# Editing an antibody against a DUF4440 domain-containing protein

The target was a DUF4440 domain-containing protein from Chloroflexota: MSADPNIDEIVHRHGKAIVSMDIGQIMTDLMPEAMTKLQQAAGGGAAVQIHSYELLGHTRDGEDEVYDVKYIGPQSFTVRARWRRFGSEWKIADADIIARD

The starting antibody Fv, with its heavy (HC) and light (LC) chains each numbered sequentially, was: VH: EVQLVQSGAEVKKPGASVKVSCKASGYIFRGFTIHWVRQAPGQGLEWIGYIFLYNLGTTYARKFQGRVTMTADTSTSTVYMELSSLRSEDTAVYYCARGGFLNGGILEYWGQGTLVTVSS VL: DVQVTQSPSSLSASVGDRVTITCRSSQSVTDPIGYIYLSWYLHKPGKAPQLLIYEGSLRYSGVPDRFSGSGSGTDFTLTISSLQPEDFATYYCQQGLYYPFTFGQGTKVEIK

Folding the sequences together gives this model.
Amino acid sequence: MSADPNIDEIVHRHGKAIVSMDIGQIMTDLMPEAMTKLQQAAGGGAAVQIHSYELLGHTRDGEDEVYDVKYIGPQSFTVRARWRRFGSEWKIADADIIARD
Amino acid sequence: EVQLVQSGAEVKKPGASVKVSCKASGYIFRGFTIHWVRQAPGQGLEWIGYIFLYNLGTTYARKFQGRVTMTADTSTSTVYMELSSLRSEDTAVYYCARGGFLNGGILEYWGQGTLVTVSS
Amino acid sequence: DVQVTQSPSSLSASVGDRVTITCRSSQSVTDPIGYIYLSWYLHKPGKAPQLLIYEGSLRYSGVPDRFSGSGSGTDFTLTISSLQPEDFATYYCQQGLYYPFTFGQGTKVEIK
Repeated sequence: MSADPNIDEIVHRHGKAIVSMDIGQIMTDLMPEAMTKLQQAAGGGAAVQIHSYELLGHTRDGEDEVYDVKYIGPQSFTVRARWRRFGSEWKIADADIIARD
Repeated sequence: EVQLVQSGAEVKKPGASVKVSCKASGYIFRGFTIHWVRQAPGQGLEWIGYIFLYNLGTTYARKFQGRVTMTADTSTSTVYMELSSLRSEDTAVYYCARGGFLNGGILEYWGQGTLVTVSS
Repeated sequence: DVQVTQSPSSLSASVGDRVTITCRSSQSVTDPIGYIYLSWYLHKPGKAPQLLIYEGSLRYSGVPDRFSGSGSGTDFTLTISSLQPEDFATYYCQQGLYYPFTFGQGTKVEIK
């Protein structure tokens, strides 16, 4: 498992922020490049009504913690988020939408 | 409550420029795109371009490339659209509209519109 | 540019009528992952446009369930199952996959 036991808590905080549309927390968690990439990939439609999320799995890749998270709503989608430590904080350094329902 | 409040109507002569403002409130300004759309008298809606407030990047429709500039002042949560070398066919109501969060193909909230009249 | 064409350009209807508006794009507005970049707006004179439908079929928050969208690829339909007095307006479809974003020419729904 990861070198920092609180990464699972941070990933859950992010998931809760998505469900509640806590934009400040969402933006705090995202590096600029990841924010821009997700804006393009998620494009189209109004704010998706996300009701819940589910962690499908995670793996460690070098110093990174990679989580697959399914966001559940009228149309569900799965994000592969690459979390990286920057100083004392974890941030999403890269993200991909890897499935849509 | 999300609000986009635009500057007032403008009357311009051909060849002049116009700068329309769009003041945003009720949300985290830097997280979204602001788009500009116009409607000429008796016509449909025409997309001009957008600015992504996170990085201030812009994309303009080719028709407006070279004549339009979009900027933002984050301290006042205000976006500006400047259109230069005005012609009579630029007479229109100009709208600003906020894109969706991480969802760039929709126009979720709209300003009240700004009438720009270009006449000789 | 992607052309988006609506039909009809106008129609007359009574309260309670079922209204169907079609939208056709000159190329598919579905991305490789399956996301549909087609939205519908309502526009009344002197008001700002209002988002009704996104992703081809999803109702925006607060939009009554009498509004429904369907379609994929190039062909889309907005249906109003039972027209209400507040629904007399001009309706636009919009594609958001390719720049420039483009709107249909509009469909004016008028009271009979």

All structures and changes in binding came from prediction, not from measurement.

Step 1. Tryptophan in place of LC Ile33 was predicted to be severely damaging. The isoleucine, in CDR-L1, had rested against target Arg100, whereas the variant could not be placed reliably on the target. The large ring may have been too bulky here, and the starting antibody remained the working design.

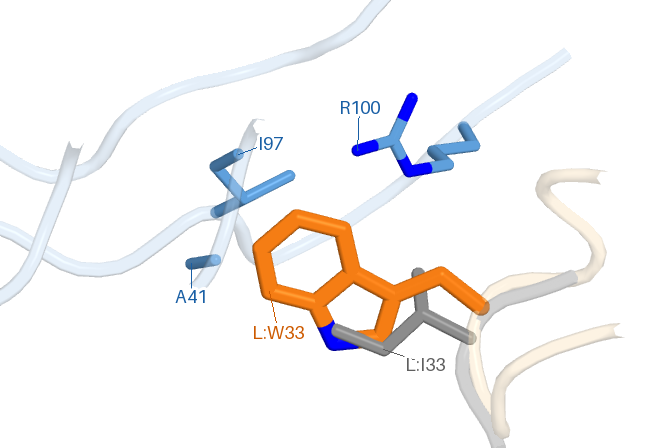
Tryptophan (orange) in place of LC Ile33 (gray), overlaid on the earlier pose, with target Ala41, Ile97 and Arg100 (blue). These views use one predicted model apiece and draw its polar contacts as dashes; the text goes by what most predictions agree on, which may be fewer bonds.

Step 2. Arginine in place of HC Gly104, together with leucine in place of LC Ile33, was predicted to be advantageous. In CDR-H3, the glycine had only grazed target Gln39 and Gly43, while the long arginine hydrogen-bonded to the backbone of target Gln40. The leucine kept the contact with target Arg100 and added nonpolar Ile97. Neither edit could be credited alone, and both entered the working design.

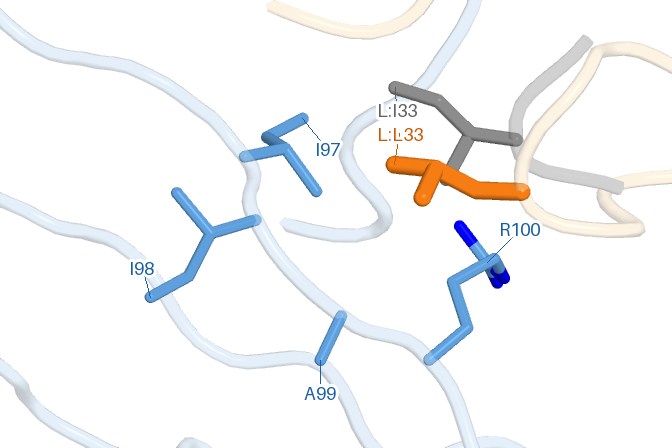
Leucine in place of LC Ile33, with target Ile97, Ile98, Ala99 and Arg100.

Step 3. Threonine in place of LC Leu97 was predicted to be tolerated, leaving binding about unchanged. This CDR-L3 leucine had merely brushed target Ala42, and threonine made no lasting contact, so there was probably little to lose. The edit was not kept.

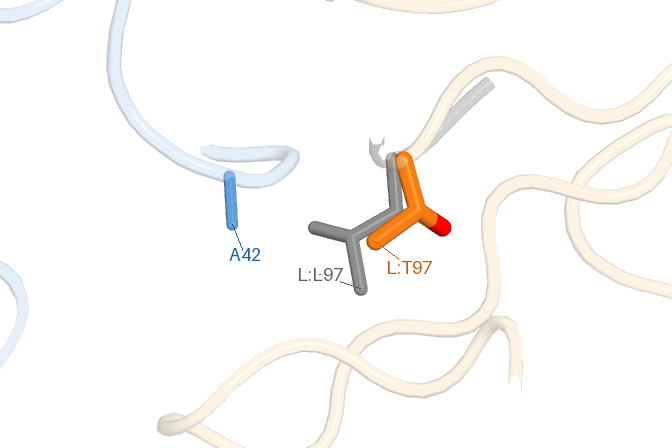
Threonine in place of LC Leu97, with target Ala42.

Step 4. Alanine in place of HC Asn103 came out as advantageous in the prediction. The CDR-H3 asparagine had only skimmed target Gln39, Gly44 and Ala47, but alanine settled against Gly44. LC Glu55 also gained a hydrogen bond to that glycine's backbone, and the LC Gly34 backbone gained one to target Arg100, although LC Tyr37 lost one to target Ala42. A small side chain may have let this glycine-rich target loop sit closer. The alanine was carried forward.

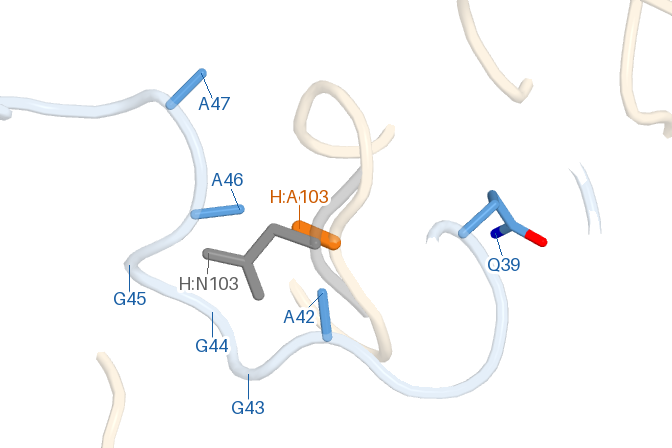
Alanine in place of HC Asn103, with target Gln39 and Ala42 through Ala47.

Step 5. With methionine in place of HC Glu108, the predicted effect was severely damaging. The CDR-H3 glutamate had no stable target contact, and methionine reached target Val48. However, HC Phe101 lost target Met35, HC Leu102 lost its packing against target Gln39, and LC Gly34 lost its bond to target Arg100. The new contact may have come at the cost of shifting CDR-H3, and glutamate stayed.

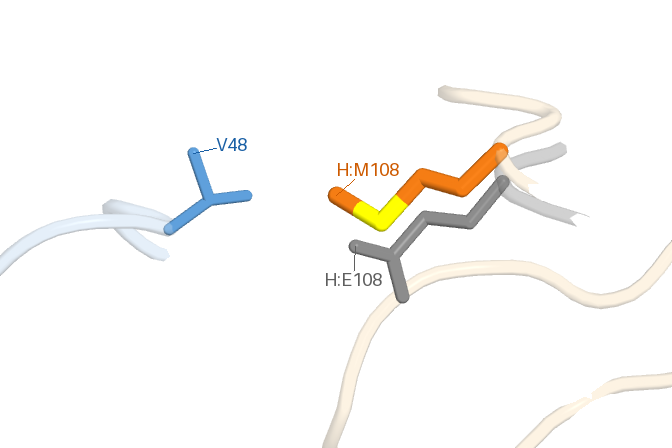
Methionine in place of HC Glu108, with target Val48.

Step 6. Glutamine in place of HC Phe101 was predicted to be highly damaging. This CDR-H3 ring had covered a hydrophobic target patch formed by Met21, Ile23, Ile26, Met27 and Met35. The variant had no dependable binding pose, plausibly because a polar amide is a poor partner for such a surface. The edit was dropped.

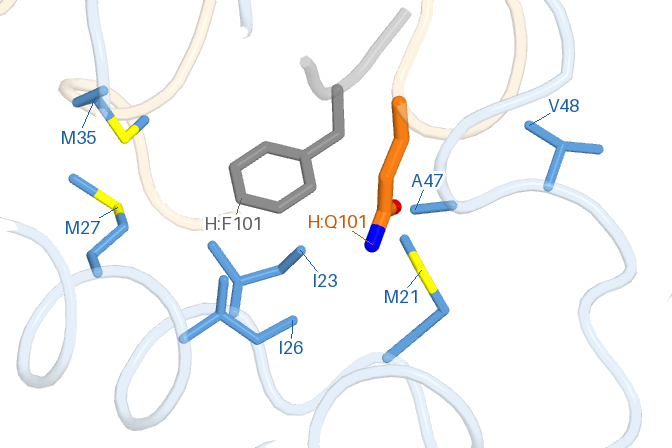
Glutamine in place of HC Phe101, overlaid on the earlier pose, with target Met21, Ile23, Ile26, Met27 and Met35.

Step 7. Isoleucine in place of HC Phe101 was, by prediction, severely damaging. Where phenylalanine had spanned the hydrophobic patch, isoleucine gave no trustworthy pose. Nonpolar character alone was apparently not enough, which suggested that the ring's reach and flat shape mattered. The working design kept phenylalanine.

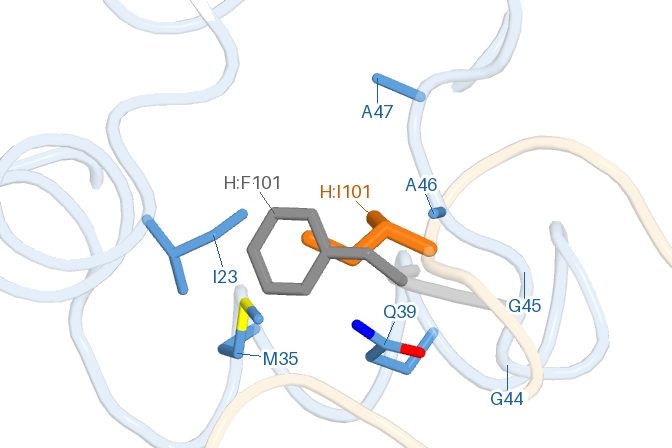
Isoleucine in place of HC Phe101, with target Ile23, Met35, Gln39 and Gly44 through Ala47.

Step 8. Phenylalanine in place of LC Tyr35 was predicted to be advantageous. The CDR-L1 ring retained target Gly43, Ile97 and Arg100 and added Ala46 and Phe77. Removing the hydroxyl probably helped it fit among these nonpolar side chains. Elsewhere, LC Tyr54 gained a hydrogen bond to target Gln49, while HC Phe101 lost target Met27. The edit joined the working design.

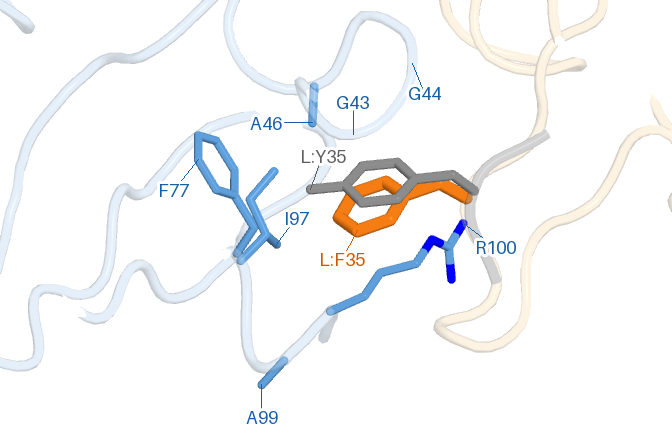
Phenylalanine in place of LC Tyr35, with target Gly43, Ala46, Phe77, Ile97 and Arg100.

Step 9. For valine in place of HC Phe101, the predicted effect was damaging. Valine lay against target Met35, Leu38 and Gln39 but gave up Met21, Ile23 and Ile26, and neighbouring HC Leu102 lost its packing against target Met35 and Gln39. New hydrogen bonds from HC Tyr50 and HC Asn55 did not compensate. Valine seemed too short to span the patch and was not adopted.

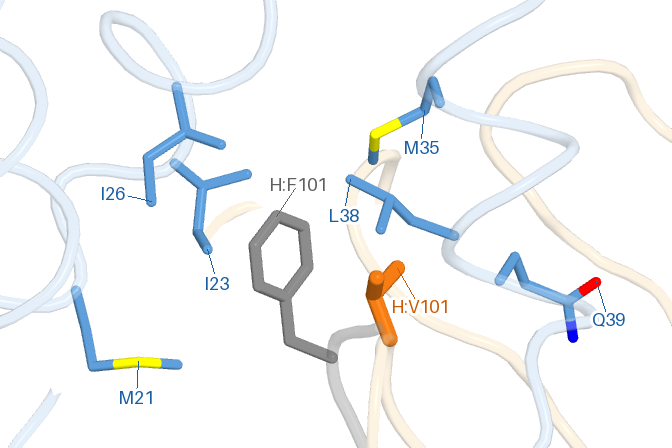
Valine in place of HC Phe101, with target Met21, Ile23, Ile26, Met35, Leu38 and Gln39.

Step 10. Alanine in place of HC Gly100 was predicted to be advantageous. Glycine had made no lasting contact, and alanine only grazed target Val48, while LC Tyr37 lost its packing against target Gly43. The contacts did not explain the gain, though alanine restricts backbone motion and might have steadied CDR-H3. It was carried forward.

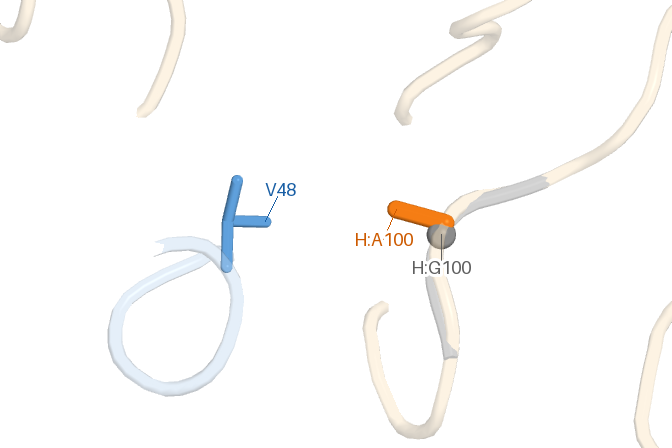
Alanine in place of HC Gly100, with target Val48.

Step 11. Phenylalanine in place of LC Leu33 emerged from the prediction as severely damaging. Leucine had lain against target Ile97 and Ile98, whereas the ring sat further along that strand, on Ile98, Ala99 and Arg100. HC Arg104 and LC Tyr37 both lost hydrogen bonds to target Gly44. As with tryptophan, aromatic bulk here may have disturbed the surrounding fit. Leucine stayed.

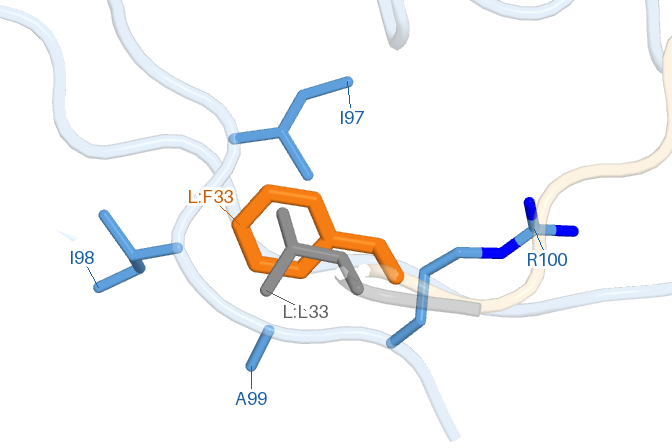
Phenylalanine in place of LC Leu33, with target Ile97, Ile98, Ala99 and Arg100.

Step 12. Lysine in place of HC Arg30 was predicted to be tolerated, with no clear gain or loss. Both side chains were positively charged, and both made only glancing contact from CDR-H1 with target Met27. The working design kept arginine.

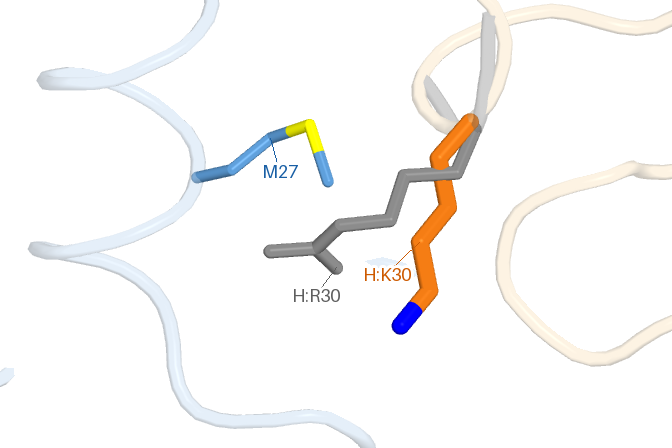
Lysine in place of HC Arg30, with target Met27.

Step 13. Aspartate in place of HC Gly57 was tolerated, its predicted effect about neutral. Neither residue at this CDR-H2 position held a target contact. Hydrogen bonds appeared from HC Asn55 to target Thr36 and from LC Tyr37 to the backbone of target Ala42, without evident benefit. The edit was left out.

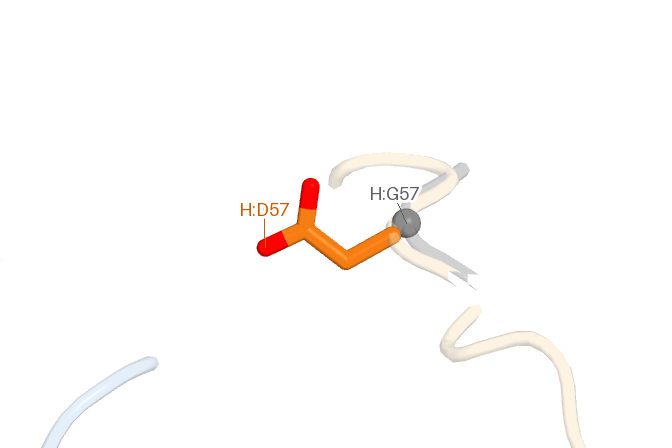
Aspartate in place of HC Gly57, with no target residue near enough to show.

Step 14. Serine in place of HC Phe52, combined with tyrosine in place of LC Glu55, was predicted to be highly damaging. In CDR-H2, packing against target Met35 and Gln39 gave way to a hydrogen bond to Gln39. In CDR-L2, tyrosine reached target Val48 but gave up a salt bridge to target Arg100 and a bond to the backbone of target Gly45. Lost hydrophobic cover, lost charge pairing or both could have been responsible. Neither edit was kept.

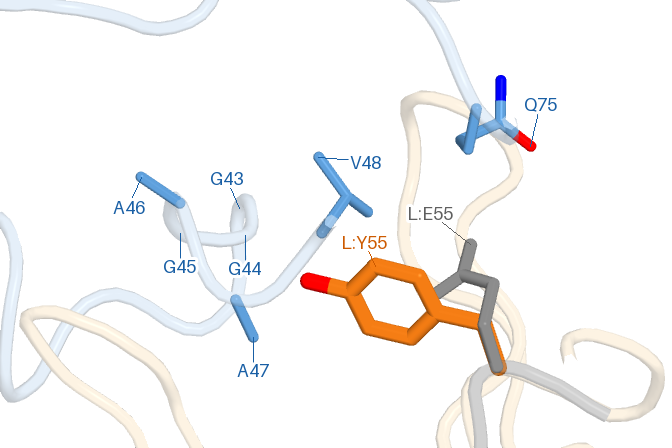
Tyrosine in place of LC Glu55, with target Gly43 through Val48 and Gln75.

Step 15. Histidine in place of HC Asn55 and threonine in place of LC Tyr60 were jointly predicted to be damaging. The CDR-H2 histidine turned a faint contact with target Thr36 into packing and a hydrogen bond, but the smaller CDR-L2 threonine lost tyrosine's contact with target Val48. The bonds from HC Arg104 and LC Tyr37 to target Gly44 also disappeared. The edits' effects could not be separated, and both were dropped.

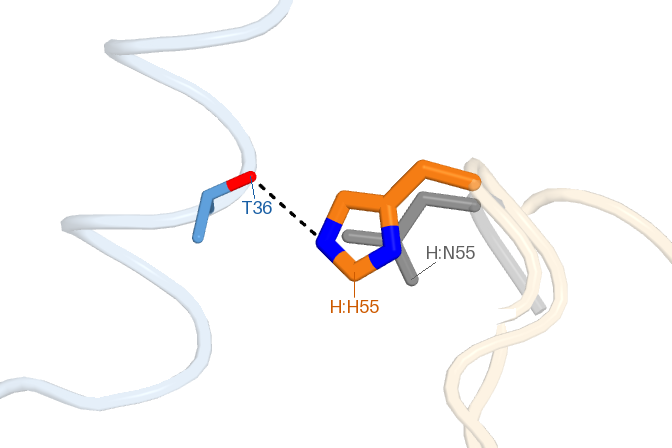
Histidine in place of HC Asn55, with target Thr36.

The best design was the working design from step 10, which was predicted to bind far better than the start. It carried HC Ala100, Ala103 and Arg104 with LC Leu33 and Phe35: VH: EVQLVQSGAEVKKPGASVKVSCKASGYIFRGFTIHWVRQAPGQGLEWIGYIFLYNLGTTYARKFQGRVTMTADTSTSTVYMELSSLRSEDTAVYYCARGAFLARGILEYWGQGTLVTVSS VL: DVQVTQSPSSLSASVGDRVTITCRSSQSVTDPLGFIYLSWYLHKPGKAPQLLIYEGSLRYSGVPDRFSGSGSGTDFTLTISSLQPEDFATYYCQQGLYYPFTFGQGTKVEIK

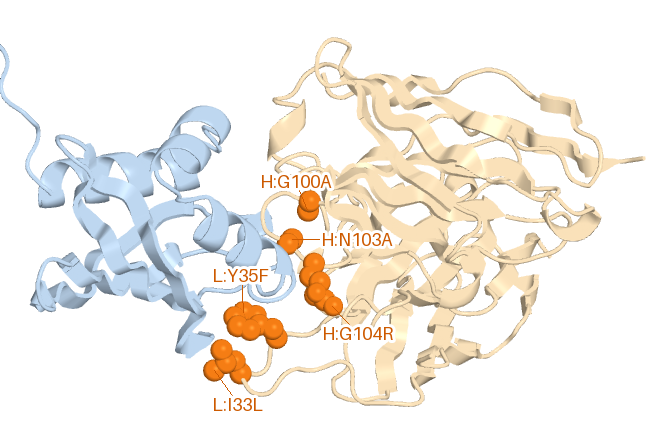
The final complex, with the target pale blue, the antibody pale orange and side chains that differ from the start as orange spheres.

The predictions favored a binder that covered the target's hydrophobic patch around Ile23 and Met35. Phenylalanine at HC 101 outperformed glutamine, isoleucine and valine, and it shared target Met35 with HC Phe52, Tyr54 and Leu102. Small alanines were preferred at HC 100 and 103, while arginine at HC 104, introduced only as part of a pair, reached the target backbone.

On the light chain, the predictions favored phenylalanine over tyrosine at LC 35 and an aliphatic side chain at LC 33. The best model also paired acidic LC Glu55 with target Arg100 and set LC Tyr54 and Tyr60 against target Val48. The results argued against aromatic bulk at LC 33, methionine at HC 108, and new contacts gained at the expense of packing on target Met35 or hydrogen bonds to the target's glycine-rich loop.